# Binding calpastatin with a minibinder

A tryptophan stands out at this site on calpastatin, the target, set in a helix with both polar and greasy residues around it. All structures and binding effects described here come from computation rather than measurement.

Target sequence: MAPANKTSCDAAVDKFNLERFVQAQDTRGVYEKALAELKAGQKKGHWMWYIFPQIAGLGKSAIAQKFAISSQEEAQAYLEHKVLGARLLEVTRVVADGPAASVEDLMKGMPIDALKLQSSMTLFAHVSEDEVFKQVLDRYFGGEDTATMNILVKE

Starting minibinder: SIEGMSREALNKFAELLIEKARPNEEVENLLYVIDSYAEQDPAEETPETRRRYFRAIRRELRKLKDDPEVMAALREALQ

Here is the predicted structure of the unmutated complex.
């Protein structure tokens, strides 16, 4: 007999609403498009908000704020999420090992997108034991995003 | 007309787009140019930089002029 009430399957279990990322990444094949562009070494679409999220307090626009990571706890939950964590590690590895000679080449010379990548890698390097985030920072930026670190040390 | 919109009205427009418009590449392109404007420091805005951003916003919005959800969101943000 199926249980009459699911005690562990309600929407409140996703207390950060990480589903917003899953929906954005699954709509119109956005994840697969982003992955293919990163493998080719050049971003073409506008998907940074969904794929390389930043800590809250940096972005000013409605869309940047919707997809901002609110806290270190949300960032950890993102990495532990079966879909989102796996996807983030996959795209980060592609960037770390990918063909673009510089972040300028990868981002078609758009500084806002380069800053979003640095900020995102700084956030996840701070909450993850995986070296891949630091590898992207070392490869393309020579270090962490100071604005992100200032927010994280204030907690 | 969009030329007179405040930063607050543009942010409201973006909120409505995110909530109500069908996600597609043209809506994402519009949101990107609005996002790029929003990231500029208001204290450093000049009439020239504002004109450049609004030209880009108009260009992306024109591609969506026949989208009823986008146009409804714009009308609501202008109220």
């Amino acid at each position: 007999m199926a249980p009459a009430n699911k005690t562990s399957c309600d929407a409140a279990v996703d207390k950060f609403n990480l589903e917003r990322f899953v929906q954005a990444q699954d709509t119109r094949g956005v994840y697969e498009k982003a992955l293919a562009e990163l493998k080719a070494g050049q971003k073409k679409g506008h998907w940074m908000w969904y794929i390389f999220p930043q800590i809250a307090g940096l972005g000013k626009s409605a869309i940047a704020q919707k997809f901002a990571i609110s806290s270190q706890e949300e960032a950890q939950a993102y990495l532990e999420h079966k879909v989102l964590g796996a996807r983030l590690l996959e795209v980060t590895r592609v960037v770390a090992d990918g063909p673009a000679a510089s972040v300028e080449d990868l981002m078609k010379g758009m500084p806002i997108d380069a800053l979003k990548l640095q900020s995102s890698m700084t956030l996840f390097a701070h909450v993850s034991e995986d070296e891949v985030f630091k590898q992207v920072l070392d490869r393309y930026f020579g270090g962490e995003d100071t604005a992100t670190m200032n927010i994280l040390v204030k907690e | 007309s969009i030329e007179g919109m405040s930063r607050e009205a543009l942010n409201k427009f973006a909120e409505l787009l995110i909530e109500k418009a069908r996600p597609n590449e043209e809506v994402e392109n519009l949101l990107y140019v609005i996002d790029s404007y929003a990231e500029q420091d208001p204290a450093e805005e000049t009439p020239e930089t504002r004109r450049r951003y609004f030209r880009a916003i108009r260009r992306e919005l024109r591609k969506l002029k026949d989208d009823p959800e986008v146009m409804a969101a714009l009308r609501e943000a202008l109220q």

That tryptophan is the target's W49. In the starting design, binder helix 2 lies against it, while binder helix 1 meets target A62, I63 and K66. Each mutant is made from the best design so far, called the reference, and compared with it.

## N11H and E28K

Q: Should N11H with E28K go into the affinity-maturation round?

A: No; the pair is predicted to undermine binding severely. In the reference, binder N11 in helix 1 hydrogen-bonds to the backbone of target A62, while binder E28 in helix 2 forms a salt bridge with target R28 and a hydrogen bond with target Y50. The mutant docks differently, with H11 at target G109 and P111, and K28 paired with target D145. Losing the original polar contacts may explain the move, but this mutant cannot separate the two substitutions.

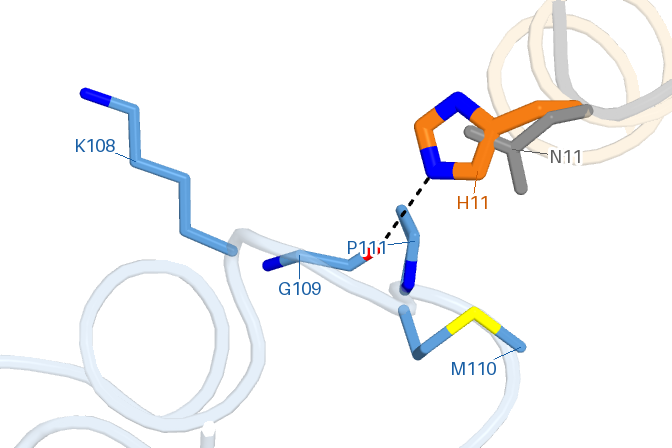
N11H near target G109 and P111, with the old binder laid onto the new pose, the old side chain gray, the new one orange and target residues blue. The close-ups each come from a single predicted structure, whose polar contacts are dashed; the text counts only contacts that most of the models share.

## Y32M and A38L

Q: What's the effect of Y32M with A38L on binding?

A: Negative, by prediction. Both positions are in binder helix 2. Y32 rests against target H46, W49, M110 and D113 and hydrogen-bonds to D113, whereas methionine keeps only H46 and W49. At position 38, leucine touches target S61 just as alanine does. Loss of the tyrosine's ring and hydroxyl is a plausible cost, though the leucine may contribute.

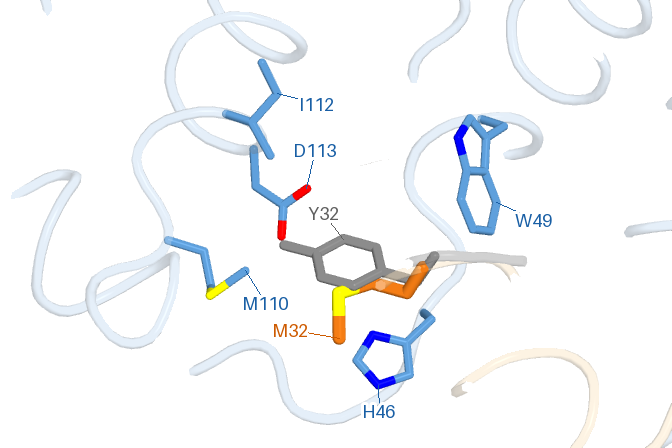
Y32M beside target H46, W49, M110 and D113.

## A14G

Q: Would the A14G mutant outcompete the reference for the target?

A: Yes, plausibly it would, by a large predicted margin, and it becomes the reference. Binder position 14 in helix 1 only grazes target A62 with either residue, and elsewhere binder E39 stops leaning on target K60. These contacts do not explain the gain. One possibility is that removing the methyl group lets the helix settle more comfortably against the target.

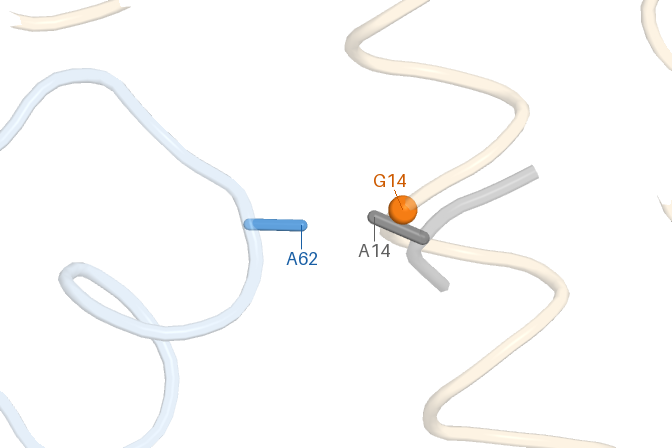
A14G opposite target A62.

## S36Q

Q: Is binding impaired by S36Q?

A: Not at all; predicted binding is enhanced, and S36Q is carried forward. The short serine in binder helix 2 hardly reaches target I112. Glutamine lies against I112 and hydrogen-bonds to target D113, so its extra length and amide tip appear to suit this half greasy, half polar patch. Binder Y32 gives up contact with target M110 and I112, apparently an affordable trade.

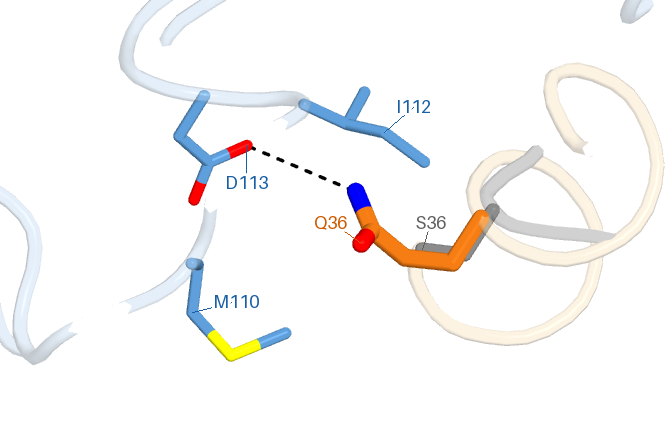
S36Q with target M110, I112 and D113.

## E39K

Q: Is E39K deleterious to binding of the target?

A: Yes, it is predicted to be highly deleterious. Binder E39 in helix 2 touches target G59 and I112 and hydrogen-bonds to the backbone of target K60. The lysine mutant cannot be placed reliably on the target, so its contacts are unknown. A positive charge may be unwelcome so near target K60 and K116.

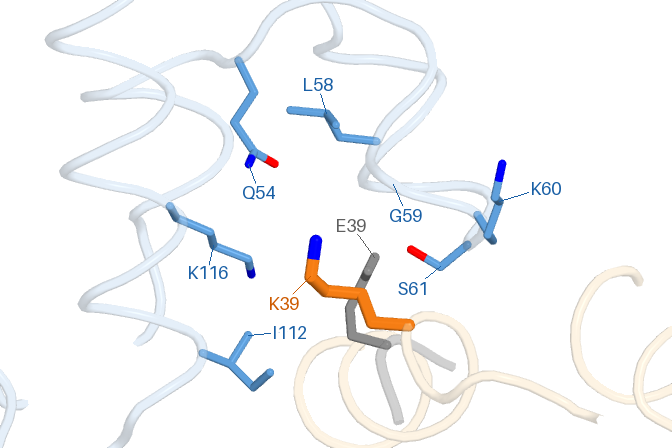
E39K near target G59, K60, I112 and K116.

## E28K

Q: Does the E28K mutant bind the target more tightly than the reference?

A: No; computed binding is far weaker. Binder E28 pairs with target R28 and both touches and hydrogen-bonds to target Y50. Lysine merely brushes target V30, H46, W49 and Y50. New hydrogen bonds elsewhere, from binder P23 to target R28 and binder E39 to target S61, do not compensate. The substitution is thus costly even without N11H, probably because it puts a positive charge beside an arginine.

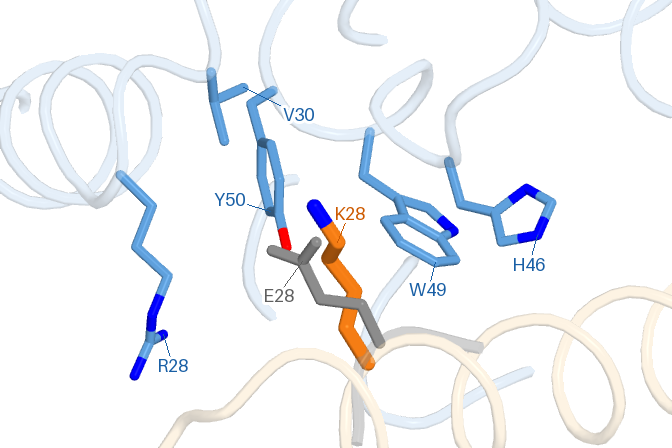
E28K among target R28, V30, H46, W49 and Y50.

## D35N

Q: Should D35N go into the affinity-maturation round?

A: No; it is expected to undermine binding badly. Binder D35 in helix 2 nestles against target W49, S61 and I63, hydrogen-bonds to W49 and S61, and forms a salt bridge with target K116. With asparagine, no dependable bound arrangement emerges. Asparagine is nearly the same size but swaps a charged oxygen for a hydrogen-bond donor, which suggests that this spot needs the carboxylate itself.

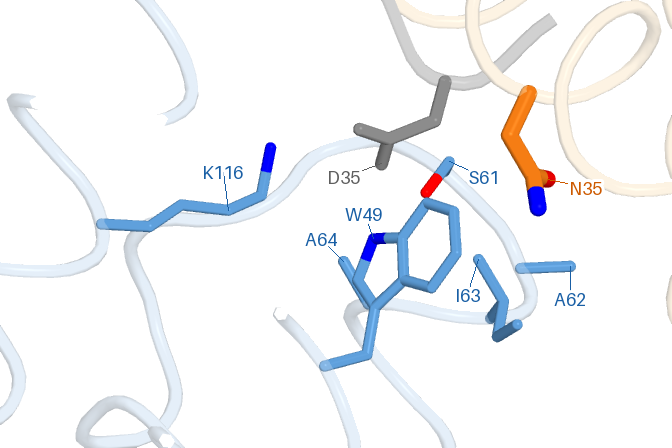
D35N with target W49, S61, I63 and K116.

## E39S

Q: What's the effect of E39S on binding?

A: Neutral, as modelled, so the reference keeps E39. Serine still touches target I112 but loses target G59 and the hydrogen bond to the target's K60 backbone. Neither that bond nor the negative charge seems essential, so the trouble with E39K more likely comes from adding lysine than from removing glutamate.

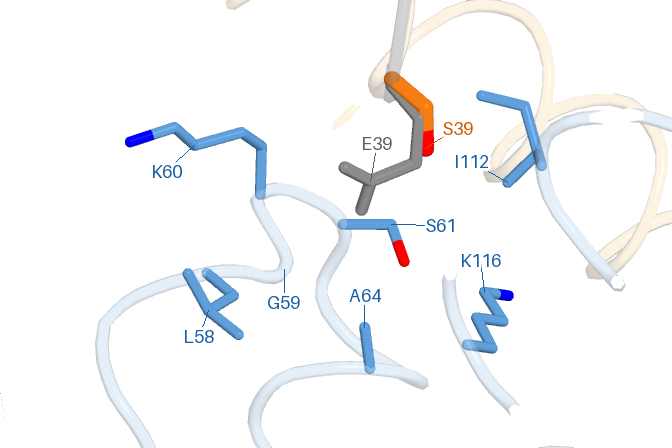
E39S near target G59, K60 and I112.

## G14K

Q: Would the G14K mutant outcompete the reference for the target?

A: No, it is predicted to lose heavily. Binder G14 makes only glancing contact with target A62, and with lysine there the binder's placement becomes uncertain. A long, charged side chain probably has no room where helix 1 passes the target. A position with little contact is not necessarily free to vary.

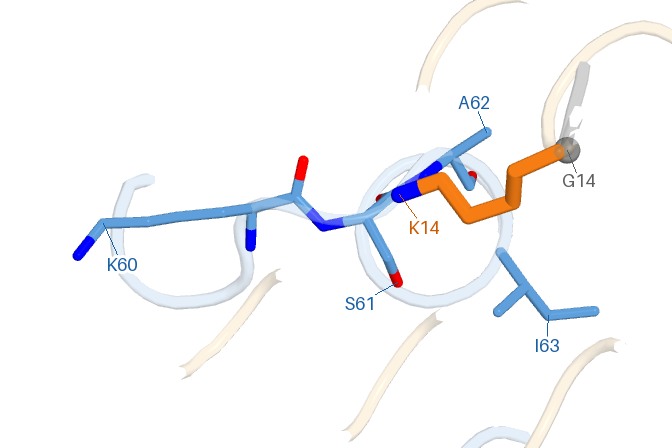
G14K near target K60, S61, A62 and I63, with the mutant laid onto the earlier design's pose.

## N11Q and N24I

Q: Is binding impaired by N11Q with N24I?

A: Not at all; modelled binding is enhanced, and both substitutions join the reference. Binder N11 by now only skims target K60, S61 and A62. The longer glutamine rests on A62 and hydrogen-bonds to its backbone and to target Q65. In the binder's loop, position 24 scarcely meets target R28 before or after, though the neighboring P23 backbone gains a hydrogen bond to R28. The contacts point toward the glutamine's reach, but neither substitution is tested alone.

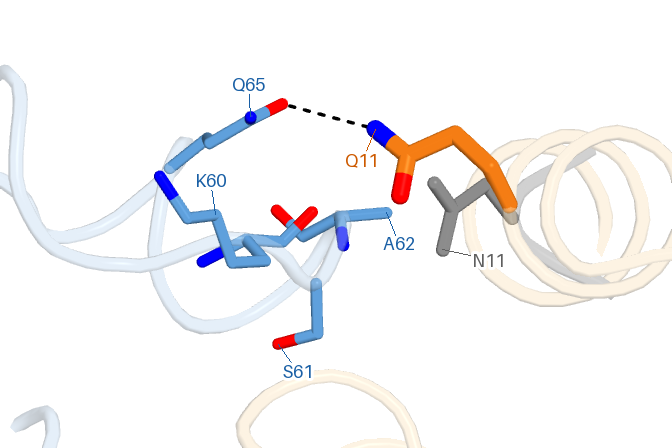
N11Q with target K60, S61, A62 and Q65.

## L31A and D35T

Q: Is L31A with D35T deleterious to binding?

A: Yes, severely so in the prediction. In helix 2, binder L31 covers target I63, while binder D35 engages target W49, S61 and K116. The mutant yields no trustworthy complex. Alanine offers less greasy surface, and threonine lacks the charge for a salt bridge. Given D35N, losing the aspartate could be enough, and the share due to L31A remains unknown.

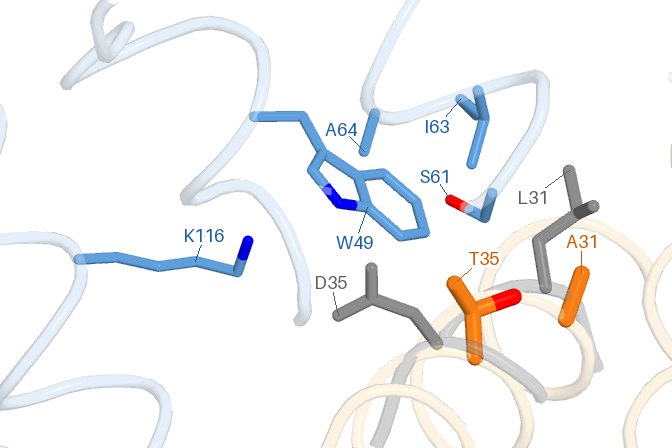
D35T and L31A with target W49, S61, I63 and K116.

## E25Q

Q: Does the E25Q mutant bind the target more tightly than the reference?

A: No, predicted binding is essentially unchanged, and E25 stays. This glutamate, early in binder helix 2, has only marginal contact with target R28, whereas glutamine forms a hydrogen bond to it. The new bond may simply offset a lost charge attraction at the edge of the interface.

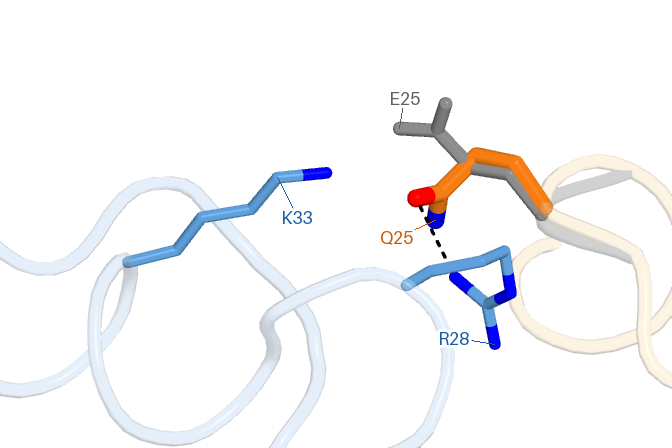
E25Q beside target R28 and K33.

## A38V and E39W

Q: Should A38V with E39W go into the affinity-maturation round?

A: Optional; computed binding seems unaffected, and the pair is not carried forward. Binder V38 meets target K60 and S61 as alanine does. Binder W39 gives up the hydrogen bond to target K60 and spreads over target L58, G59, I112 and K116, while binder Q11 gains contact with target S61. Broader packing may balance the lost polar contact, although opposing effects of the two substitutions cannot be excluded.

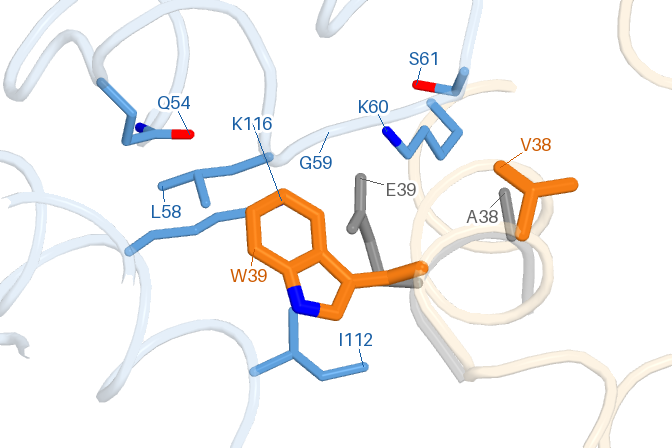
E39W and A38V with target L58, G59, K60, S61, I112 and K116.

## L31F

Q: What's the effect of L31F on binding?

A: Negative, as computed. Phenylalanine keeps the leucine's contact with target I63 and adds target W49. Elsewhere, binder I24 reaches target I63 and K66, and binder E28 bonds to the backbone of target H46. However, binder E28 and P23 both lose their bonds to target R28, and binder E15 comes off target A62. The bulkier ring seems to shift the binder, gaining local contact at the expense of more useful interactions.

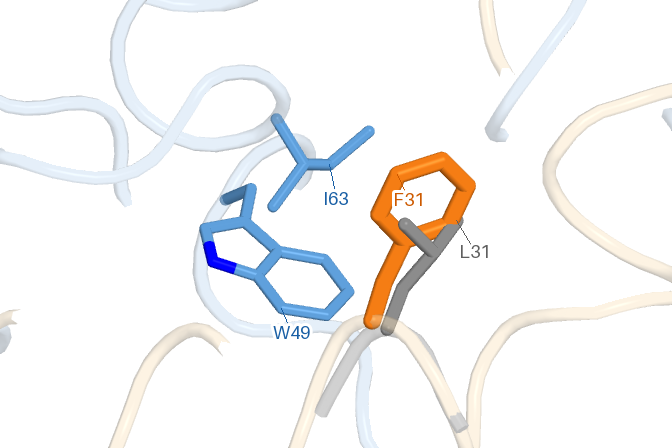
L31F beside target W49 and I63.

## L31W and Y32K

Q: Would the mutant with L31W and Y32K outcompete the reference?

A: No, plausibly it would lose, and the predicted gap is large. In the reference, L31 sits on target I63 and Y32 lies along target H46, W49 and D113. The mutant's docking is too uncertain to assign new contacts. Tryptophan may crowd position 31, and lysine cannot reproduce the tyrosine's flat ring. Either or both could be responsible.

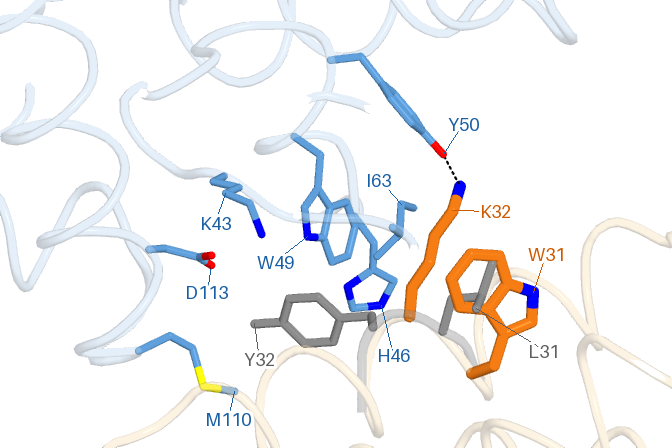
Y32K and L31W among target H46, W49, I63 and D113.

## G14A

Q: Is binding impaired by G14A?

A: Yes, predicted binding is greatly impaired, so glycine stays. The restored alanine, like glycine, only just meets target A62. Binder E15 loses contact with target A62, and binder P23 and E28 lose their bonds to target R28. New contacts from binder Q11, I24 and E28 to target K60, K66 and H46, respectively, do not make up for it. The result mirrors A14G and suggests that even a methyl group here disturbs how the binder sits.

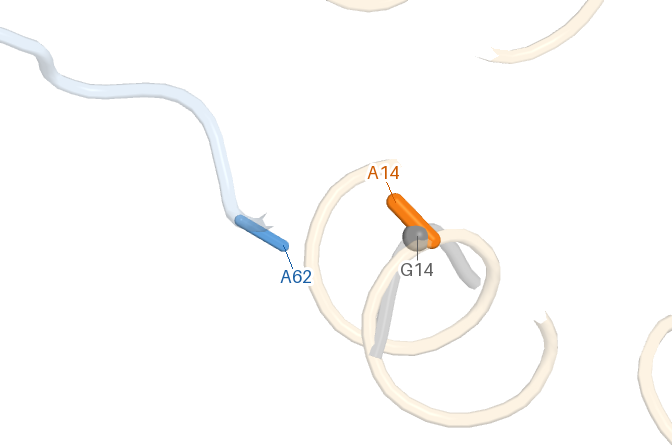
G14A opposite target A62.

## The design with N11Q, A14G, N24I and S36Q

The best design overall carries these four substitutions and is predicted to bind far better than the start, with a confidently modelled interface.

Final sequence: SIEGMSREALQKFGELLIEKARPIEEVENLLYVIDQYAEQDPAEETPETRRRYFRAIRRELRKLKDDPEVMAALREALQ

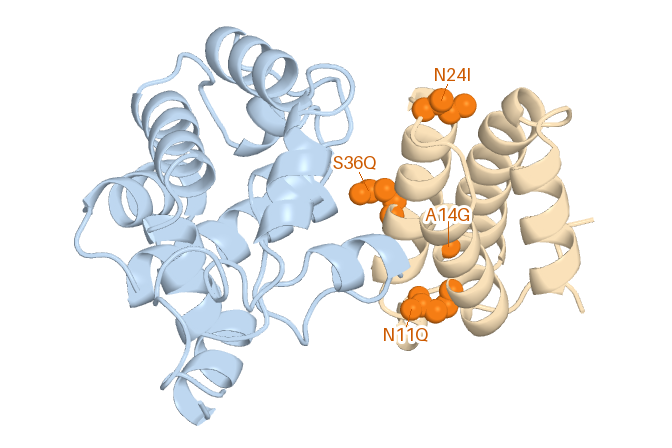
The whole final complex, with the target pale blue, the binder pale orange and side chains that differ from the start as orange spheres.

## What this target wants from a binder

In binder helix 2, the predictions favor aspartate at 35 for target W49, S61 and K116, and glutamate at 28 for target R28 and Y50. Around these, they favor leucine at 31 against target I63, glutamine at 36 reaching target I112 and D113, and probably tyrosine at 32 along target H46 and W49.

In binder helix 1, they favor glycine at 14, with I18, never varied, resting on target A62, I63 and K66. Glutamine at 11 and isoleucine at loop position 24 are favored as a pair. There is latitude at binder position 25, which accepts glutamine, and at 39, which accepts serine or, alongside V38, tryptophan.

The predictions argue against lysine at binder position 28 or 39, loss of the carboxylate at 35, aromatic bulk at 31, and a side chain even as small as alanine's at 14.